# Editing a minibinder against a putative acyl carrier protein

The target is a putative free-standing acyl carrier protein.

Target sequence: MPSGNQGAAVSVDVLKQLLLDIGIAERTLTEIEPGTRLRADLGLSSVETTDLEIQLRERFGVRINLWDKADYTMEQLAAGIREMPR

Starting minibinder: SELKEAVERIVDTTQRLPLRAFREPHRALRRIAEESGGPARRGAEEALRAIDEFNKGILRPLERLRAEAAAIAEEERRRHN

Backbone model:
């Protein structure tokens, strides 16, 4: 029951794997927490931020603007994605 | 919608393949800029600036184009349903 439908939803762990796929160093991601920020804590570059936006759309079908918005935490990003899907 | 699909194909062709091809070299350039000095550092920083300009001048506008095409397709669907 606890592992049911929520398993298809976005979690901080799922986002960690995505960040690894776009090329963020594993050592940067070893202490990732719900409050970890994409820019301030993980140091995403501008092109990595664009890459992340594209991967989010492709994997989850959501449009999230990471470019002109406040620096998202991992949990804010995950929650935003969960609230957007149709 | 035909418009959304056509725009998505163009965006995929001009965006997805270059981003995949860029990941490894981009990571290497960041490492060189962090670990080197002198000409190597300056060269890596110039390349990183060029990548940043490519993102701003090409990748970001393509994402906006894709979003606009999707919005037009959704509005057309709503108007006729």

Every structure and change in binding described here is a computed prediction, not a measurement.

## 1. E63L

The binder's Glu63, on helix 2, forms a salt bridge with target Arg57. Does E63L bind more tightly or more loosely than the start? More loosely, the prediction says, so the start remains the running best. No reliable pose emerges, but losing the charge pair is a plausible cause.

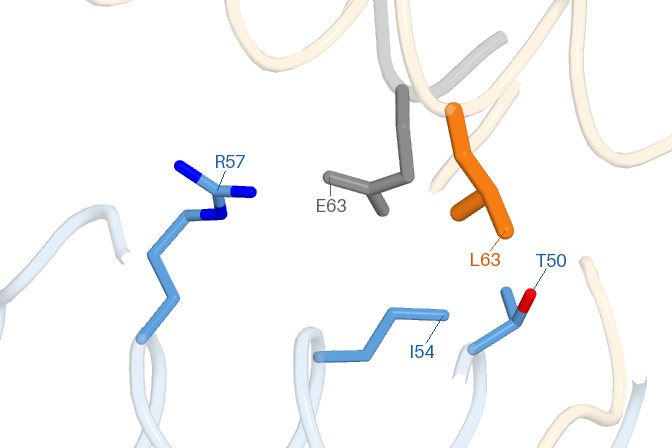
E63L overlaid on the earlier pose, with the old side chain gray, the new one orange, and target Thr50, Ile54 and Arg57 blue. Here and below, any dashes link polar atoms that lie close in one sampled model; the discussion ignores those that don't recur across predictions.

## 2. H26L

On binder helix 1, His26 rests against target Val47 and Glu48. Which way does H26L shift affinity? Downward; predicted affinity drops. The variant cannot be placed with confidence, though leucine may be a poor neighbor for the charged glutamate.

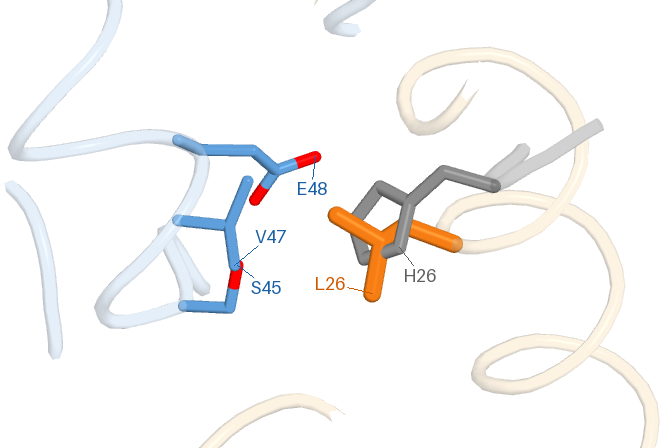
H26L beside target Ser45, Val47 and Glu48.

## 3. P18L

Pro18 lies within binder helix 1 and makes no lasting target contact. Does P18L raise, lower or preserve binding? It raises predicted binding greatly and becomes the running best.

Leu18 makes no lasting contact either, but the pose shifts. Binder Glu8 and Asp12 gain salt bridges to target Arg63 and Arg57, respectively, and Asp12 escapes the like charge of target Glu58. Binder Gln15 moves from target Ile54 to Thr50. Proline disrupts helical hydrogen bonding, so leucine probably lets the whole helix sit better.

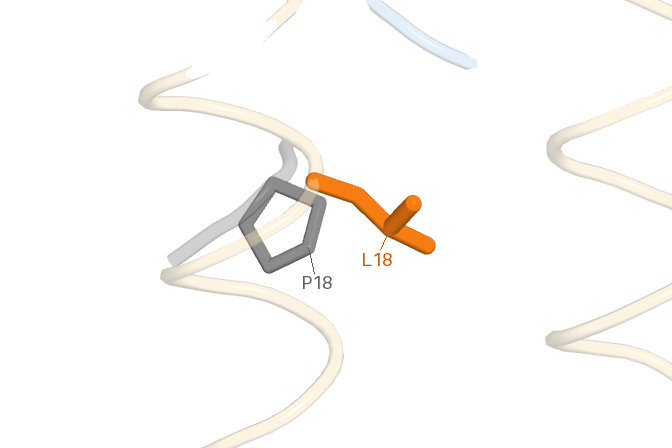
P18L, with the old binder overlaid on the new pose.

## 4. L19F

Next door, binder Leu19 nestles against target Asp51 and Ile54. Is the hold tighter or looser with L19F? Looser, as modelled. Phenylalanine keeps both contacts, but binder Arg23 loses its salt bridge to target Asp51, and binder Arg27 its hydrogen bond to target Ile22's backbone. The bulkier ring may push these partners apart.

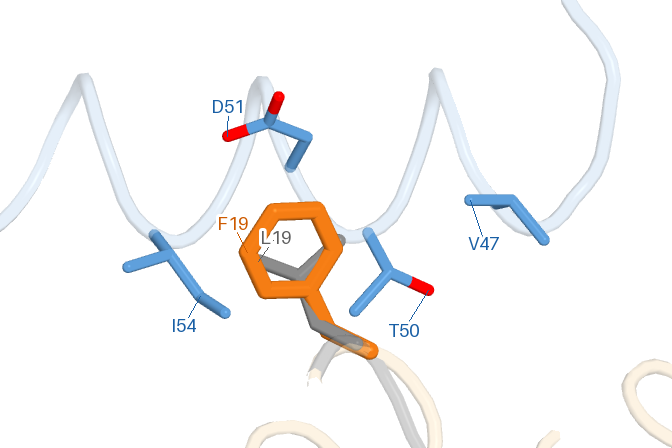
L19F among target Val47, Thr50, Asp51 and Ile54.

## 5. R16D

Arg16, on binder helix 1, touches target Ile54 and pairs with Glu58, but sits near the target's positive Arg57. Where does R16D move affinity? In neither direction; predicted affinity is about unchanged, and the edit is set aside. Asp16 pairs with target Arg57 and other salt bridges appear elsewhere, perhaps offsetting the lost contacts.

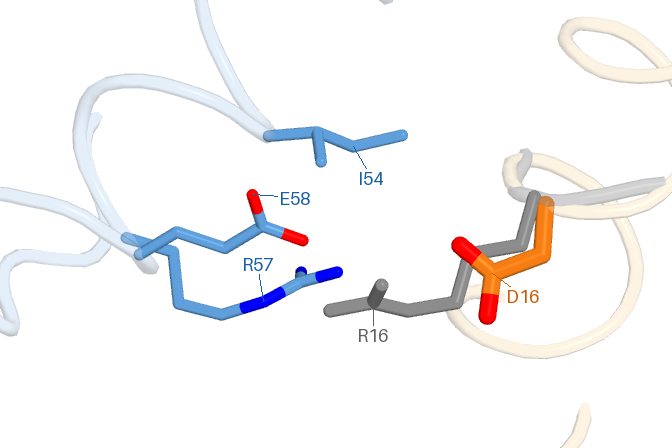
R16D near target Ile54, Arg57 and Glu58.

## 6. R16A/R23M

Along helix 1, binder Arg16 and Arg23 pair with target Glu58 and Asp51, respectively. What does R16A/R23M do to binding? It preserves predicted binding, and the running best stands. Ala16 only grazes target Ile54, as Met23 does Val47. New salt bridges, from binder Asp12 and Glu34 to target Arg63 and Arg27, may compensate.

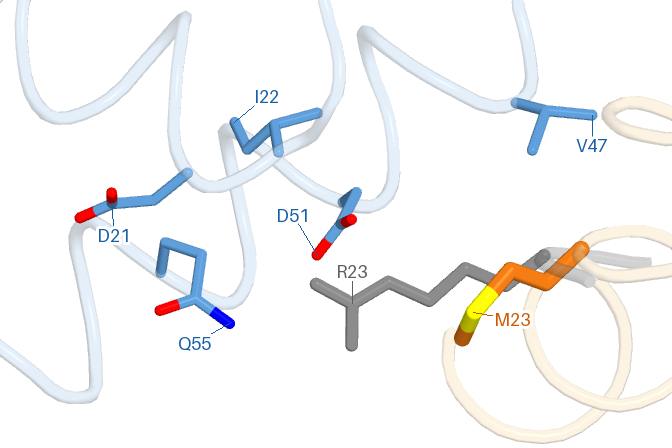
R23M with target Ile22, Val47 and Asp51.

## 7. L19Y

Binder Leu19 still lies against target Asp51 and Ile54. Does L19Y bind more tightly or more loosely than the running best? More loosely, by prediction. Tyrosine keeps those neighbors, but binder Arg16 leaves target Ile54 and binder Asn55 loses its hydrogen bond to target Ser46. As with phenylalanine, the ring seems too bulky.

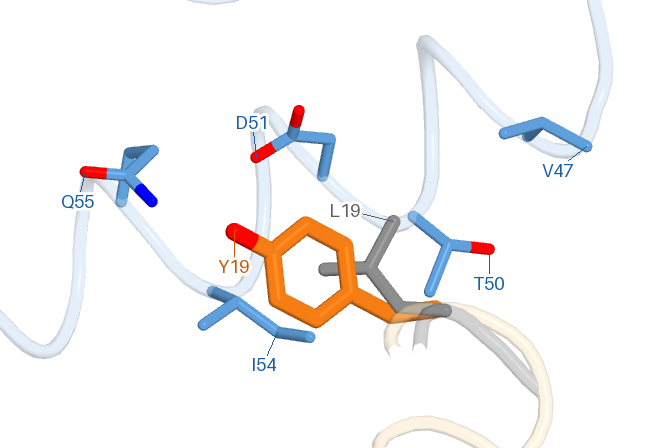
L19Y beside target Thr50, Asp51 and Ile54.

## 8. N55Y

Asn55, on binder helix 2, hydrogen-bonds to target Ser46. Does N55Y send affinity up or down? Neither; computed affinity stays about level, and the edit is not kept. Tyrosine spreads over target Ser46, Val47 and Thr50, while binder Glu8 loses its salt bridge. Added packing may balance the polar losses.

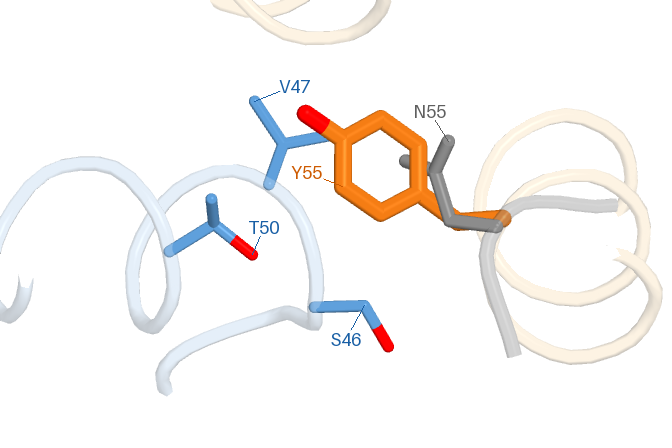
N55Y with target Ser46, Val47 and Thr50.

## 9. R30L

Arg30, on binder helix 1, pairs with target Glu48 and hydrogen-bonds to the backbone of target Gly43. Is binding raised, lowered or preserved by R30L? Preserved, in the prediction, leaving the running best unchanged. Leucine merely brushes Glu48, and the contacts do not explain why the losses cost so little.

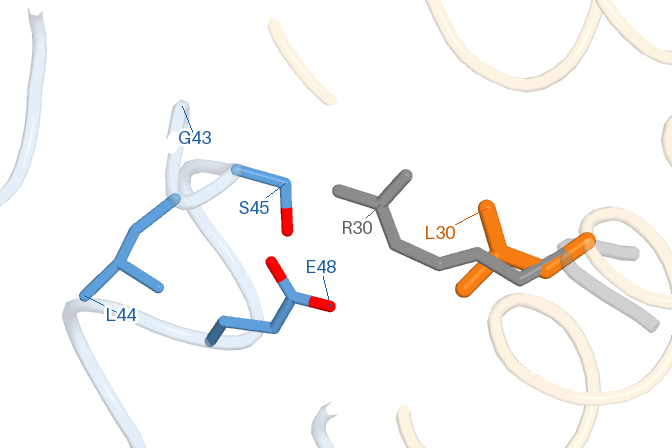
R30L near target Gly43, Leu44, Ser45 and Glu48.

## 10. D52R

Asp52, on binder helix 2, hydrogen-bonds to both the backbone and side chain of target Ser46. Does D52R tighten or loosen binding? It is predicted to loosen it sharply. Arginine leans on target Ser45 and makes neither bond. Ser46 begins a target helix, where exposed backbone NH groups likely favor a small, negative acceptor.

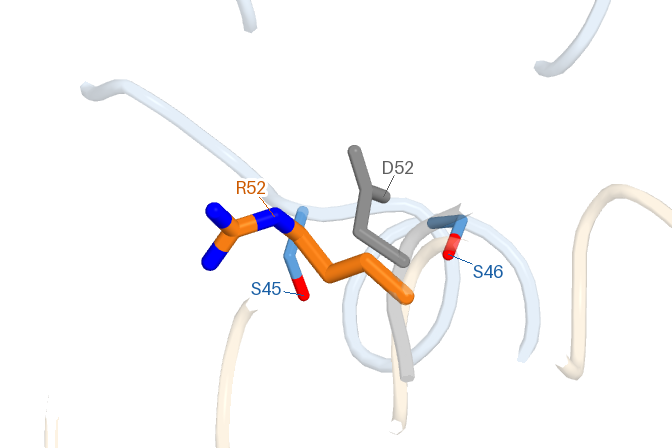
D52R beside target Ser45 and Ser46.

## 11. D12E/A47G

Binder Asp12, on helix 1, pairs with target Arg57, while binder Ala47, on helix 2, has no regular target partner. Which way does D12E/A47G move affinity? Upward; predicted affinity rises, and both edits join the running best.

Glu12 keeps the salt bridge and also lies against Arg57. Binder Leu19 reaches target Thr50, and binder Arg66 engages target Glu53 and Asn65. Glutamate's extra reach may help, but neither edit can be credited alone.

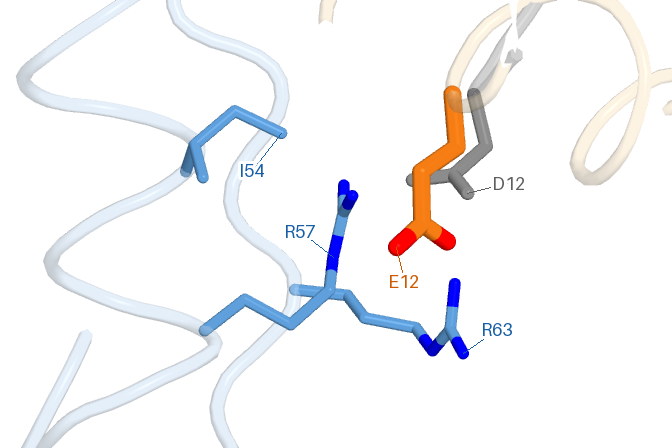
D12E with target Ile54, Arg57 and Arg63.

## 12. E63D

In the current pose, binder Glu63 rests on Trp67 in a target loop. Does E63D strengthen, weaken or preserve binding? It preserves modelled binding and is not carried forward. Aspartate still touches Trp67 and gains a hydrogen bond to target Asn65 as binder Arg66 loses its own, apparently an even trade.

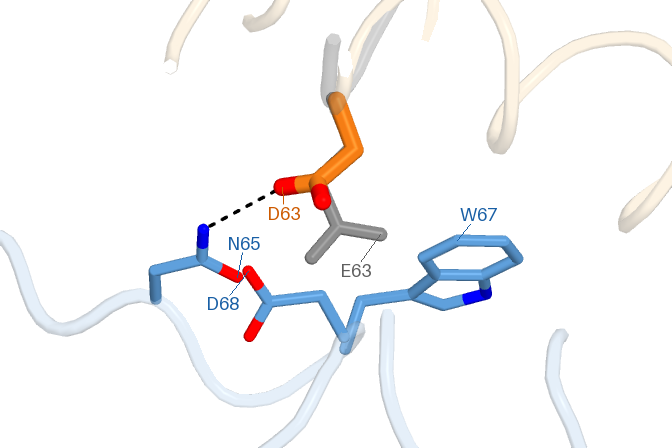
E63D near target Asn65, Trp67 and Asp68.

## 13. Q15H/R30G

On helix 1, binder Gln15 touches target Thr50 and Ile54 and hydrogen-bonds to Glu53, while binder Arg30 holds target Gly43 and Glu48. Is Q15H/R30G a tighter or looser binder? Far looser, according to the prediction.

His15 retains only Ile54, Gly30 loses touch with the target, and binder Glu12 and Arg66 lose their salt bridges. The earlier tolerance of R30L casts suspicion on histidine, but glycine could also destabilize the helix.

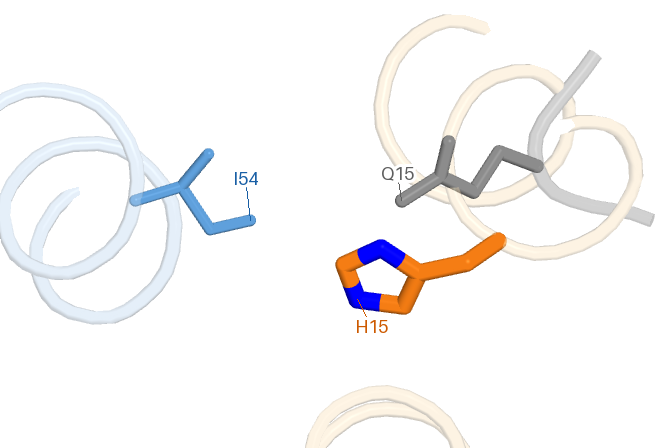
Q15H beside target Ile54, with the old binder overlaid on the new pose.

## 14. N55M

Binder Asn55 now only skims target Ser46 and Val47. In which direction does N55M shift affinity? Neither; expected affinity is much the same, so asparagine stays. Methionine sits more fully against both, but binder Asp52 loses its backbone's hydrogen bond to Ser46. As with tyrosine, extra packing here seems to buy little.

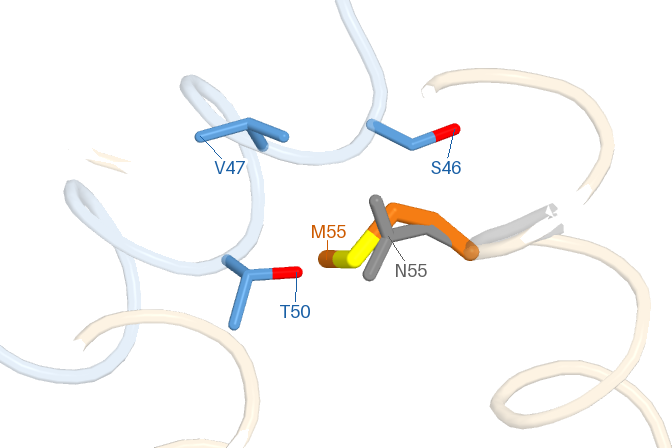
N55M with target Ser46, Val47 and Thr50.

## 15. E63M

Binder Glu63 still lies against target Trp67. Does E63M raise, lower or maintain binding? It raises predicted binding and becomes the running best.

Methionine touches the same tryptophan, and a flexible, nonpolar chain probably suits that ring better than an acid does. Leucine's poorer showing in trial 1 may reflect the earlier pose, in which this position paired with target Arg57.

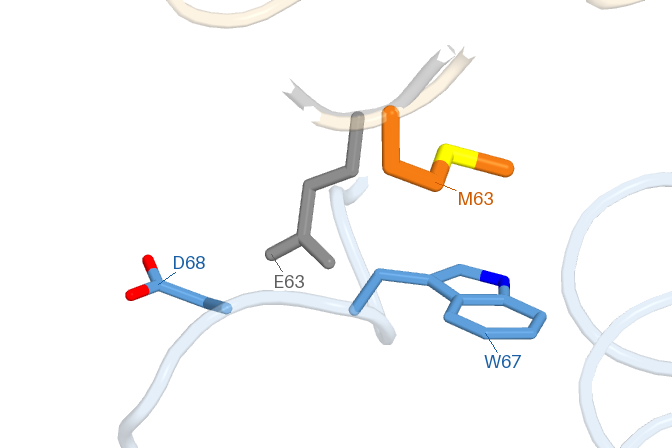
E63M beside target Trp67 and Asp68.

## 16. E34W/L59Y

Binder Glu34, on helix 1, touches target Ala25 and pairs with target Arg27; binder Leu59, on helix 2, meets target Trp67. Where does E34W/L59Y take affinity? Downward; computed affinity falls.

Trp34 keeps both neighbors without the salt bridge, and Tyr59 adds packing and a hydrogen bond to target Thr50. Binder Asp52 loses a hydrogen bond, and binder Arg66 its salt bridge. These polar losses may outweigh the gains, though either edit could be responsible.

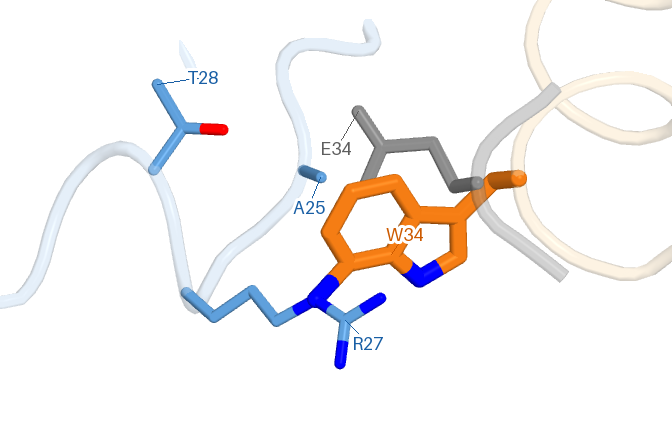
E34W near target Ala25, Arg27 and Thr28.

## 17. L19K/H26K

Binder Leu19 covers target Thr50, Asp51 and Ile54, while binder His26 touches target Val47 and Glu48 and hydrogen-bonds to Ser45. Does L19K/H26K hold more tightly or more loosely? Much more loosely, as predicted. There is no dependable pose to inspect, but lysines may fail to replace the close packing despite the acids nearby.

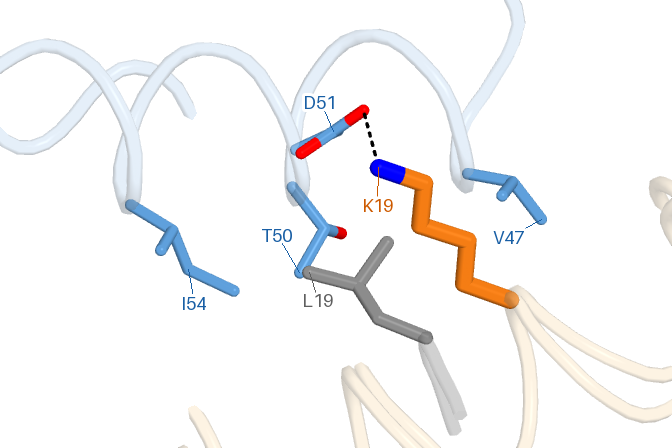
L19K among target Val47, Thr50, Asp51 and Ile54.

## 18. E12H

Binder Glu12 lies along target Arg57 and forms a salt bridge with it. Does E12H raise, lower or preserve binding? It lowers predicted binding. Histidine still touches Arg57, but offers a hydrogen bond in place of the charge pair, and binder Arg16 leaves target Ile54. Negative charge probably matters here.

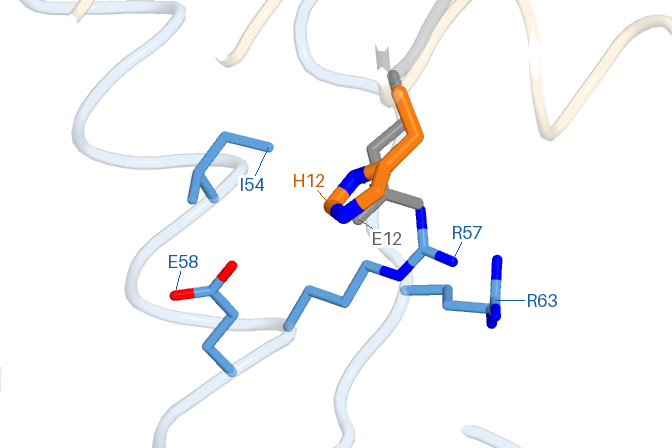
E12H with target Ile54, Arg57, Glu58 and Arg63.

## What this target wants

The overall best design is D12E/P18L/A47G/E63M, predicted to bind far better than the start.

Its sequence: SELKEAVERIVETTQRLLLRAFREPHRALRRIAEESGGPARRGAEEGLRAIDEFNKGILRPLMRLRAEAAAIAEEERRRHN

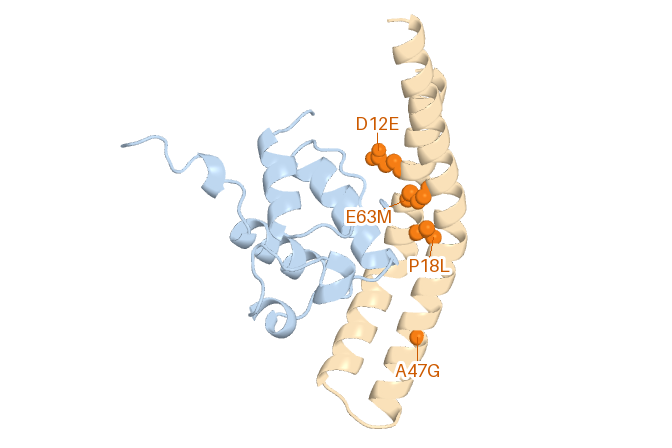
The final complex, with the target pale blue, the binder pale orange and side chains that differ from the start as orange spheres.

On binder helix 1, the predictions favor leucine over proline at 18, glutamate at 12 facing target Arg57, leucine at 19 against target Thr50, Asp51 and Ile54, and histidine at 26 beside target Val47 and Glu48. Gln15 looks worth keeping, although the evidence comes from paired edits.

On helix 2, they favor aspartate at 52 to hydrogen-bond with target Ser46 and, in the final pose, methionine at 63, joining Leu59 against target Trp67. Binder positions 16, 23, 30 and 55 each tolerate some substitution without predicted gain.

The predictions argue against aromatic rings at binder position 19, leucine at 26, arginine at 52 and histidine at 12, along with the combinations Q15H/R30G, E34W/L59Y and L19K/H26K.